The binder, a nanobody, covered a largely helical surface of the ribonuclease VapC26 from Mycobacterium tuberculosis, where a hydrophobic patch is bordered by short loops and acidic side chains. All structures and changes in binding described here were computed rather than measured, and however plausible, they remain predictions.

Target sequence: MIIDTSALLAYFDAAEPDHAAVSECIDSSADALVVSPYVVAELDYLVATRVGVDAELAVLRELAGGAWELANCGAAEIEQAARIVTKYQDQRIGIADAANVVLADRYRTRTILTLDRRHFSALRPIGGGRFTVIP

Starting nanobody: QWQLVESGGGLVQAGGSLRLSCTASGRPIRGLSIGWYRQTAGNEREWVAFISYDDSTDYADSVKGRFTISRDNAKNTVYLQMNSLKPEDTAVYYCARVLPFHLSPENPDYWGQGTPVTVSS

Backbone model:
């Protein structure tokens, strides 16, 4: 599954209303838990500014611990993401959303874990069809 | 799917030692914050020891100097070394994952099944 920033924030915070639902999706999954470098950068910024550096370091160490598929995005992935941004110009998506569409194709999955359902319901997989947006 | 499984509990004489193990399966334990907890009949679980994502440790006052928490990433295991055991240490011992945003040992997210420890006088 491809995991978005909003889901990771809820996963790492027991006080989040959606924590239990996101945790069930992640902890019960047999699939690779795919996280883009742009999602890592967003998560790092939000945790550092909203919570503090100790929480930021705990999150980074957990991401590095081997439970997560930390995807690489090089020139080829950025070029594909730029095509996705172009395709969805009217929705003003950014590199993080576009990269998640690219990585969904690369990892052969249509499952997106996010709390931003409306946003990802408007996006389509590269090969056609629809994303399965969870929780 | 992932699990935390406690082992190493049993019966021991007061003044004796035990080493408990908390082994993860399905996911690595590296970089996780792990706590040990214990529960006596009719009471809430109480925190015993904590190992942070950076291997820094903390202990409840009742066990300081007697208990030591450690991590072995190669074995995917967190240990609790319990020395100078007392009858009041008798409990079911649990390990649990502690979430990063609330690095408080009071709010663990994911529990093992427990391992019983009996310390006879």
């Amino acid at each position: 599954m491809i995991i978005d920033t909003s889901a990771l924030l809820a996963y790492f915070d027991a006080a989040e209303p959606d924590h239990a639902a996101v945790s069930e999706c992640i902890d019960s999954s047999a699939d690779a838990l795919v996280v883009s470098p742009y999602v890592v950068a967003e998560l790092d910024y939000l945790v550092a500014t909203r919570v503090g550096v100790d929480a930021e370091l705990a999150v980074l160490r957990e991401l590095a611990g081997g439970a997560w598929e930390l995807a690489n995005c090089g020139a080829a992935e950025i070029e594909q993401a730029a095509r996705i941004v172009t395709k969805y110009q009217d929705q003003r998506i950014g590199i993080a959303d576009a990269a998640n569409v690219v990585l969904a194709d690369r990892y052969r999955t249509r499952t997106i874990l996010t709390l931003d359902r409306r946003h990802f319901s408007a996006l389509r997989p590269i090969g056609g069809g629809r994303f399965t947006v969870i929780p | 799917q992932w699990q935390l499984v406690e082992s190493g509990g049993g019966l021991v004489q007061a003044g004796g030692s035990l080493r408990l193990s908390c082994t993860a399966s399905g996911r690595p334990i590296r970089g996780l914050s792990i706590g040990w907890y214990r529960q006596t009949a009719g009471n809430e679980r109480e925190w015993v020891a904590f190992i942070s994502y950076d291997d820094s440790t903390d202990y409840a006052d009742s066990v300081k100097g007697r208990f030591t928490i450690s991590r072995d990433n190669a074995k995917n295991t967190v240990y609790l070394q319990m020395n100078s055991l007392k009858p009041e240490d008798t409990a079911v011992y649990y390990c649990a994952r502690v979430l990063p945003f609330h690095l408080s040992p009071e709010n663990p997210d994911y529990w093992g099944q427990g391992t019983p420890v009996t310390v006879s006088s």

Residues are numbered sequentially along each chain, not by an antibody scheme. In the starting model, CDR3 residues L99, P100 and F101 gathered around target F12. CDR1 lay along the target's G65–A67 loop, and Y53 of CDR2 rested on the helix bearing target L57, A58 and R61. Each mutant was made from and compared with the template, meaning the best design up to that point.

## D109Y

The CDR3 replacement D109Y ranked higher than the starting design and became the template. The aspartate had hydrogen-bonded to target H19, whereas the tyrosine packed against it. In this background, an aromatic ring may have offered the histidine a better surface than a small, charged group did.

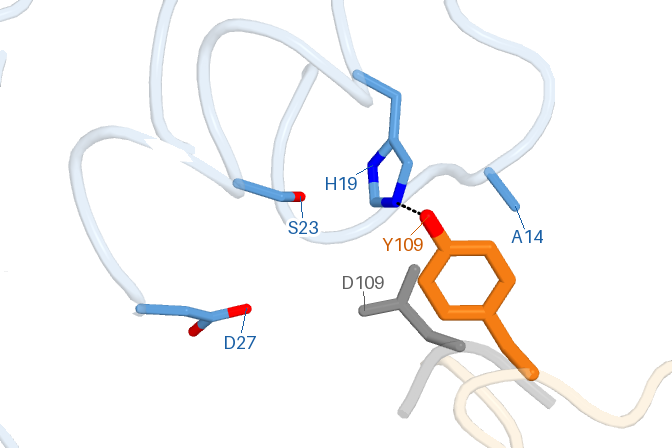
D109Y is shown with target A14, H19, S23 and D27, the old side chain in gray, the new one in orange and the target residues in blue. In every panel, a dashed line is a polar contact in that particular model; a bond that most other predictions lack is treated as absent in the text.

## P100A/F101L

Computed binding went down slightly with P100A/F101L, and the template was kept. Like the proline, A100 touched target F12, A58 and V59. L101 retained the phenylalanine's contacts with target F12, D13, V47 and V51 but did not reach L9. The small decline could not be assigned to either replacement.

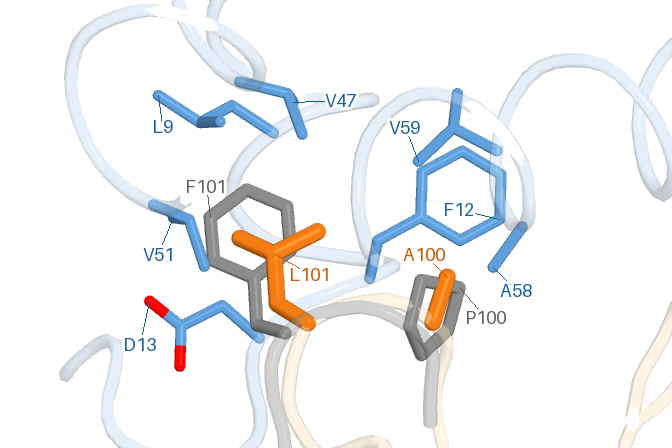
P100A/F101L is shown among target L9, F12, V47, V51, A58 and V59.

## G31H

G31H, in CDR1, left the ranking about where it was and was not adopted. The glycine had only grazed the target, and the histidine lay against target R61. Meanwhile, binder P28 lost contact with target G65 and G66, so gains and losses may have cancelled.

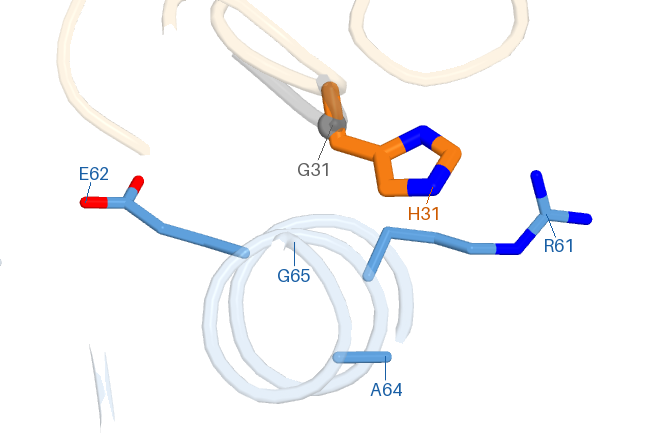
G31H appears beside target R61, E62, A64 and G65.

## S104T/Y109D

The mutant S104T/Y109D ranked lower and was set aside. Neither side chain at position 104 made lasting contact with the target. D109 recovered its hydrogen bond to target H19 but placed a negative charge near target D27. Repulsion in this pose was a possible cause, although the two replacements were not separated.

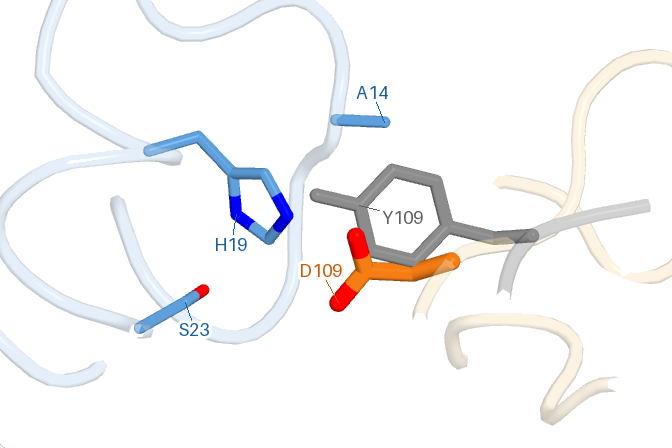
Y109D is drawn with target A14, H19 and S23.

## L99N/L103T

With L99N/L103T, computed binding went down sharply, and the template stood. L99 had packed against target F12 and A14, while N99 touched D13 and A14 instead. L103 had rested on target D54 and A58, but T103 merely brushed A58. Binder P100 also came away from target A58 and V59, suggesting that the pair loosened the fit of CDR3 on the hydrophobic patch.

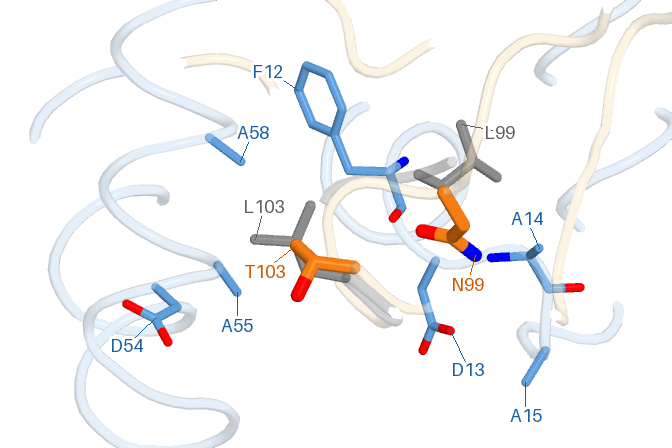
L99N/L103T is shown with target F12, D13, A14, D54 and A58.

## Y53V/F101V/L103Y

Y53V/F101V/L103Y ranked far lower and was discarded. In the template, Y53 hydrogen-bonded to target D54 and covered L57, A58 and R61, of which valine reached only R61. V101 stayed in the hydrophobic patch but no longer met target L9, and Y103 found no stable partner in place of target D54 and A58. Poorer coverage of that helix probably contributed, but no single replacement could be blamed.

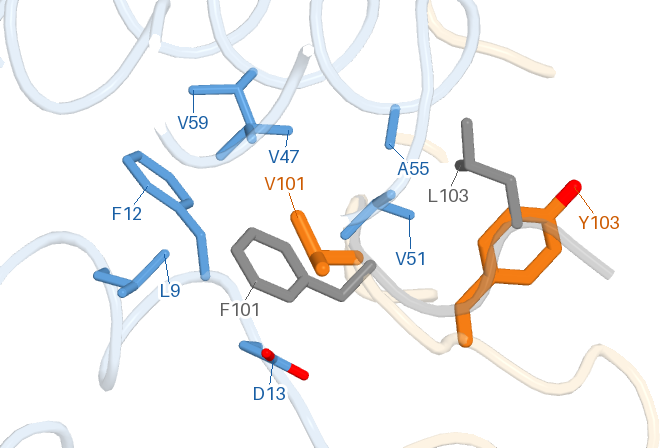
F101V/L103Y appears with target L9, F12, V47, V51, A55 and V59.

## L99T/F101L/Y109D

Computed binding went up slightly for L99T/F101L/Y109D, which became the template. T99 preserved the leucine's packing against target F12 and A14 and added hydrogen bonds to the backbone of both. Threonine carries a methyl group beside its hydroxyl, which plausibly suited a loop offering both nonpolar surface and exposed backbone.

L101 kept the phenylalanine's contacts except that with target L9, and D109 again hydrogen-bonded to target H19. Binder R97 moved its salt bridge from target E62 to D27. The new bonds from T99 were a reasonable explanation for the gain, though their effect was not isolated.

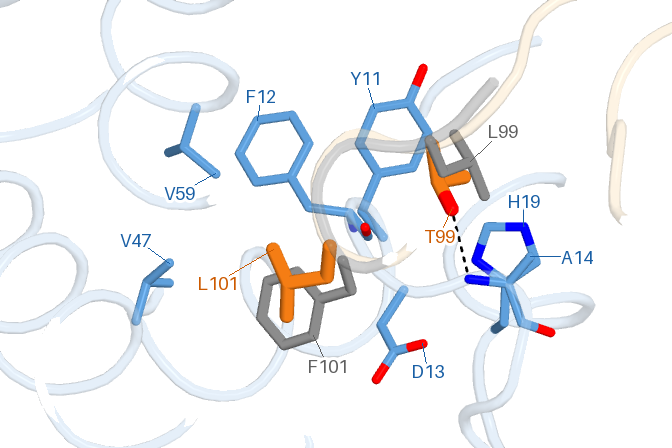
L99T/F101L is drawn with target F12, D13, A14, H19, V47 and V59.

## R30K/T99N/H102Y

R30K/T99N/H102Y ranked lower, so the template was unchanged. K30 touched target G65 as the arginine had, and Y102 reproduced the histidine's contacts with target D13 and A15. N99, however, lost the packing against target F12 and the hydrogen bond to the A14 backbone, while binder R97 lost its bonds to target Y11 and D27. Both mutants carrying N99 had thus given up packing on F12 at that position and declined, hinting that asparagine fitted poorly, though neither tested it alone.

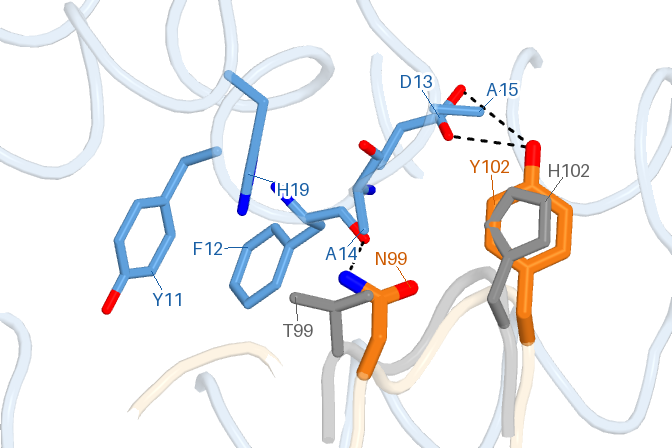
T99N/H102Y is shown beside target F12, D13, A14 and A15.

## R30L/P100E/D109S

R30L/P100E/D109S sent computed binding steeply down and was not kept. L30 still touched target G65, and S109 lay against target A14 and H19 without the aspartate's hydrogen bond. E100 took the proline's place among target F12, A58 and V59, close to target E62. A carboxylate in nonpolar surroundings and next to another acid was a likely liability, although the other replacements may have shared the cost.

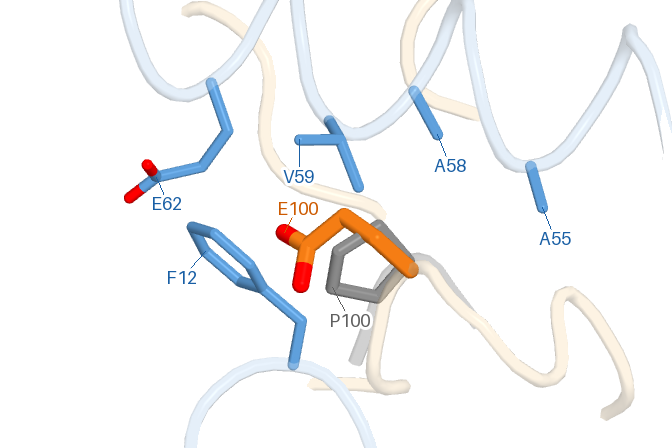
P100E appears among target F12, A55, A58, V59 and E62.

## R97H/H102R

Computed binding was essentially unchanged by R97H/H102R, and the template remained. H97 hydrogen-bonded to target E62 in place of the arginine's bonds to Y11 and D27. R102 formed a salt bridge with target D13, where the histidine had made a hydrogen bond. Binder R27 also switched its salt bridge from target D27 to E62, so one polar network appeared to substitute for another.

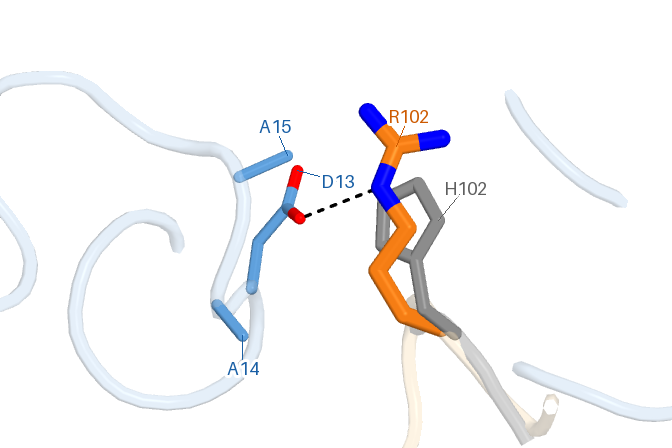
H102R is drawn next to target D13, A14 and A15.

## R30K/P100A

The pair R30K/P100A ranked higher and was carried forward as the template. K30 maintained the contact with target G65. A100 packed against target F12, A58 and V59 as the proline had, and added a main-chain hydrogen bond to F12. Unlike proline, alanine has a backbone NH to donate, and this may have helped. The bond was evidently no guarantee, since E100 had formed it too, and A100 had not formed it in the earlier P100A/F101L mutant.

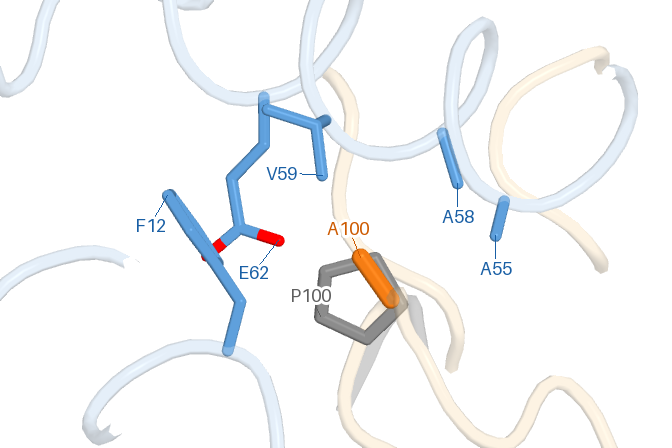
P100A is shown with target F12, A55, A58, V59 and E62.

## K30N/Y53V/A100W

K30N/Y53V/A100W ranked far lower and was dropped. The complex could not be modelled reliably, leaving no new contacts to interpret. Judging from the template, tryptophan may have been too large for the space between target F12, A58 and V59, and valine too small to cover the helix under binder Y53.

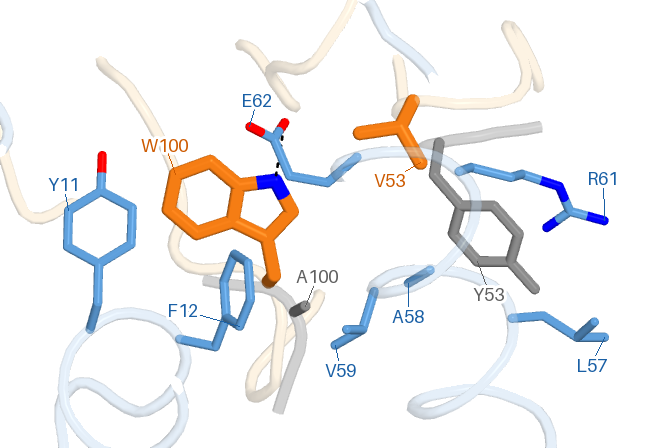
Y53V/A100W is drawn with target F12, L57, A58, V59, R61 and E62.

## R97V

The single replacement R97V brought computed binding down by a wide margin and was not retained. The arginine had hydrogen-bonded to target Y11 and formed a salt bridge with target D27, whereas valine made no persistent contact. The salt bridge from binder R27 to target D27 also vanished, as did the main-chain bond from binder A100 to target F12. Because histidine had been tolerated alongside H102R, the position seemed to need a polar side chain able to reach the target, though not necessarily arginine.

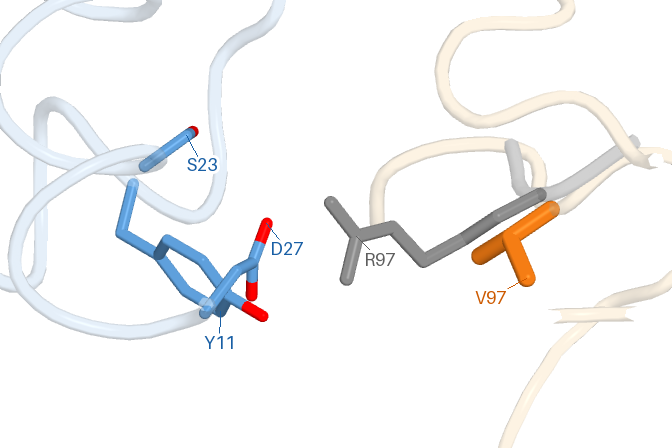
R97V appears with target Y11, S23 and D27.

## L103V/N107S

L103V/N107S ranked about level with the template and did not displace it. V103 only skimmed the target helix at D54, A55 and A58, where leucine had packed more closely, and residue 107 remained in marginal contact with target A14. Close packing at position 103 therefore appeared dispensable in this background.

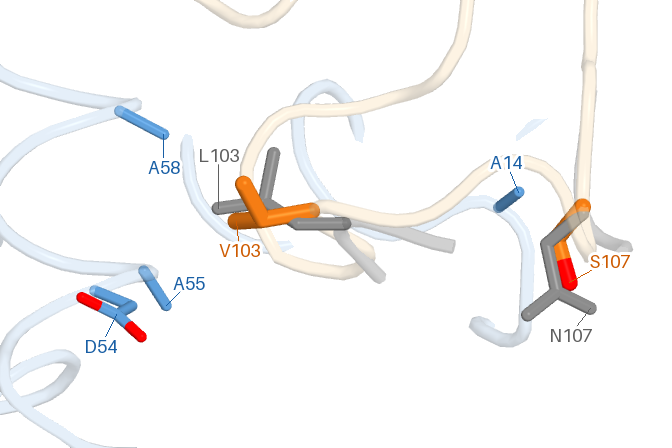
L103V/N107S is shown near target A14, D54, A55 and A58.

## R97F/A100W

For R97F/A100W, computed binding went far down, and the template was kept. No trustworthy pose emerged, so contacts could not explain the result. Phenylalanine cannot make the arginine's bonds to target Y11 and D27, and tryptophan may again have crowded the site beside target F12. Either could have been responsible.

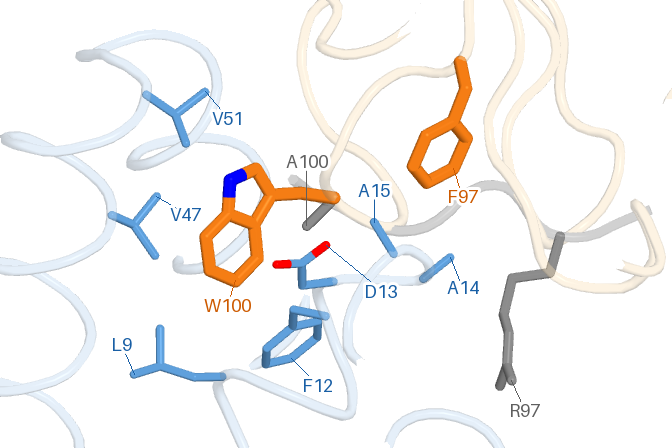
R97F/A100W is drawn with target L9, F12, D13, A14, V47 and V51.

## K30R/L101F

Restoring two starting residues with K30R/L101F made no appreciable difference to computed binding, and neither was adopted. R30 touched target G65 just as the lysine had. F101 kept the leucine's contacts and added target V59, while binder R27 lost its hold on target I26. Both positions seemed to accept either residue, unless opposing effects had cancelled.

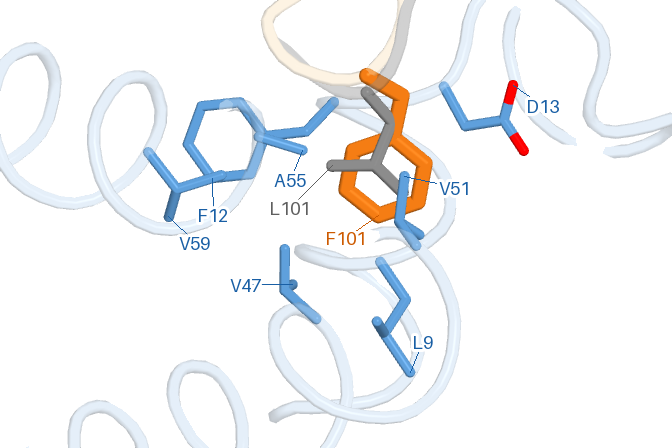
L101F appears among target L9, F12, D13, V47, V51 and V59.

## V98T/E106D

V98T/E106D ranked higher and became the template. Neither CDR3 position made sustained contact with the target before or after replacement. Elsewhere, binder T99 gained a contact with target D13, and binder L103 lost one with target A58. These shifts did not explain the improvement, and an effect on the shape of the loop remained conjecture.

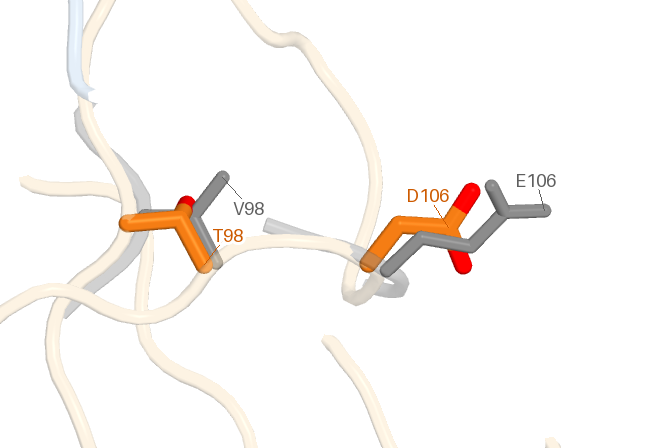
V98T/E106D is shown with no target residue near enough to be drawn.

## The resulting design and its interface

The best design overall carried R30K/V98T/L99T/P100A/F101L/E106D, with position 109 back at its original aspartate. It ranked far higher than the starting nanobody, and its interface was predicted with confidence.

Final sequence: QWQLVESGGGLVQAGGSLRLSCTASGRPIKGLSIGWYRQTAGNEREWVAFISYDDSTDYADSVKGRFTISRDNAKNTVYLQMNSLKPEDTAVYYCARTTALHLSPDNPDYWGQGTPVTVSS

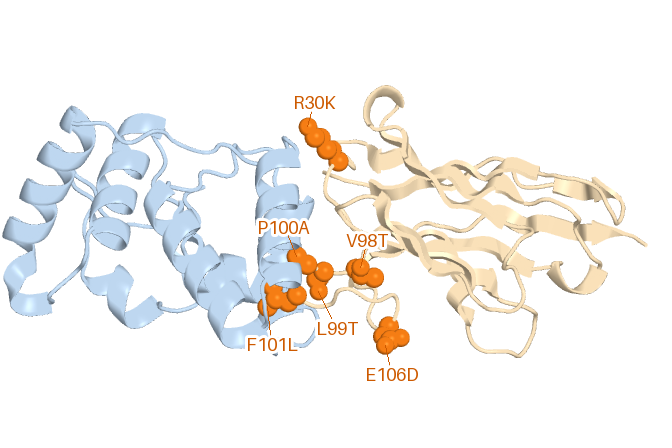
The whole final complex is shown with the target in pale blue, the binder in pale orange and the side chains that differ from the start as orange spheres.

The predictions favored a CDR3 that combined nonpolar packing with hydrogen bonds to the target backbone around F12 and A14. This meant threonine at binder position 99, a small alanine at 100, and leucine or phenylalanine at 101 against target V47 and V51. Around that core they favored polar partners: R97 for target Y11 and D27, and a hydrogen-bond donor at 102 for target D13. Binder Y53 covered the helix at target L57–R61, while binder R27 and P28 held target D27 and the G65–A67 loop. Tyrosine at 109 outranked aspartate against target H19 when tested alone, but was not tried in the final background.

The clearest thing to avoid in the predictions was a short nonpolar residue at 97. Mutants with an acidic or very bulky residue at 100, asparagine at 99 or valine at 53 also ranked lower, though each of those warnings came from replacements made in combination.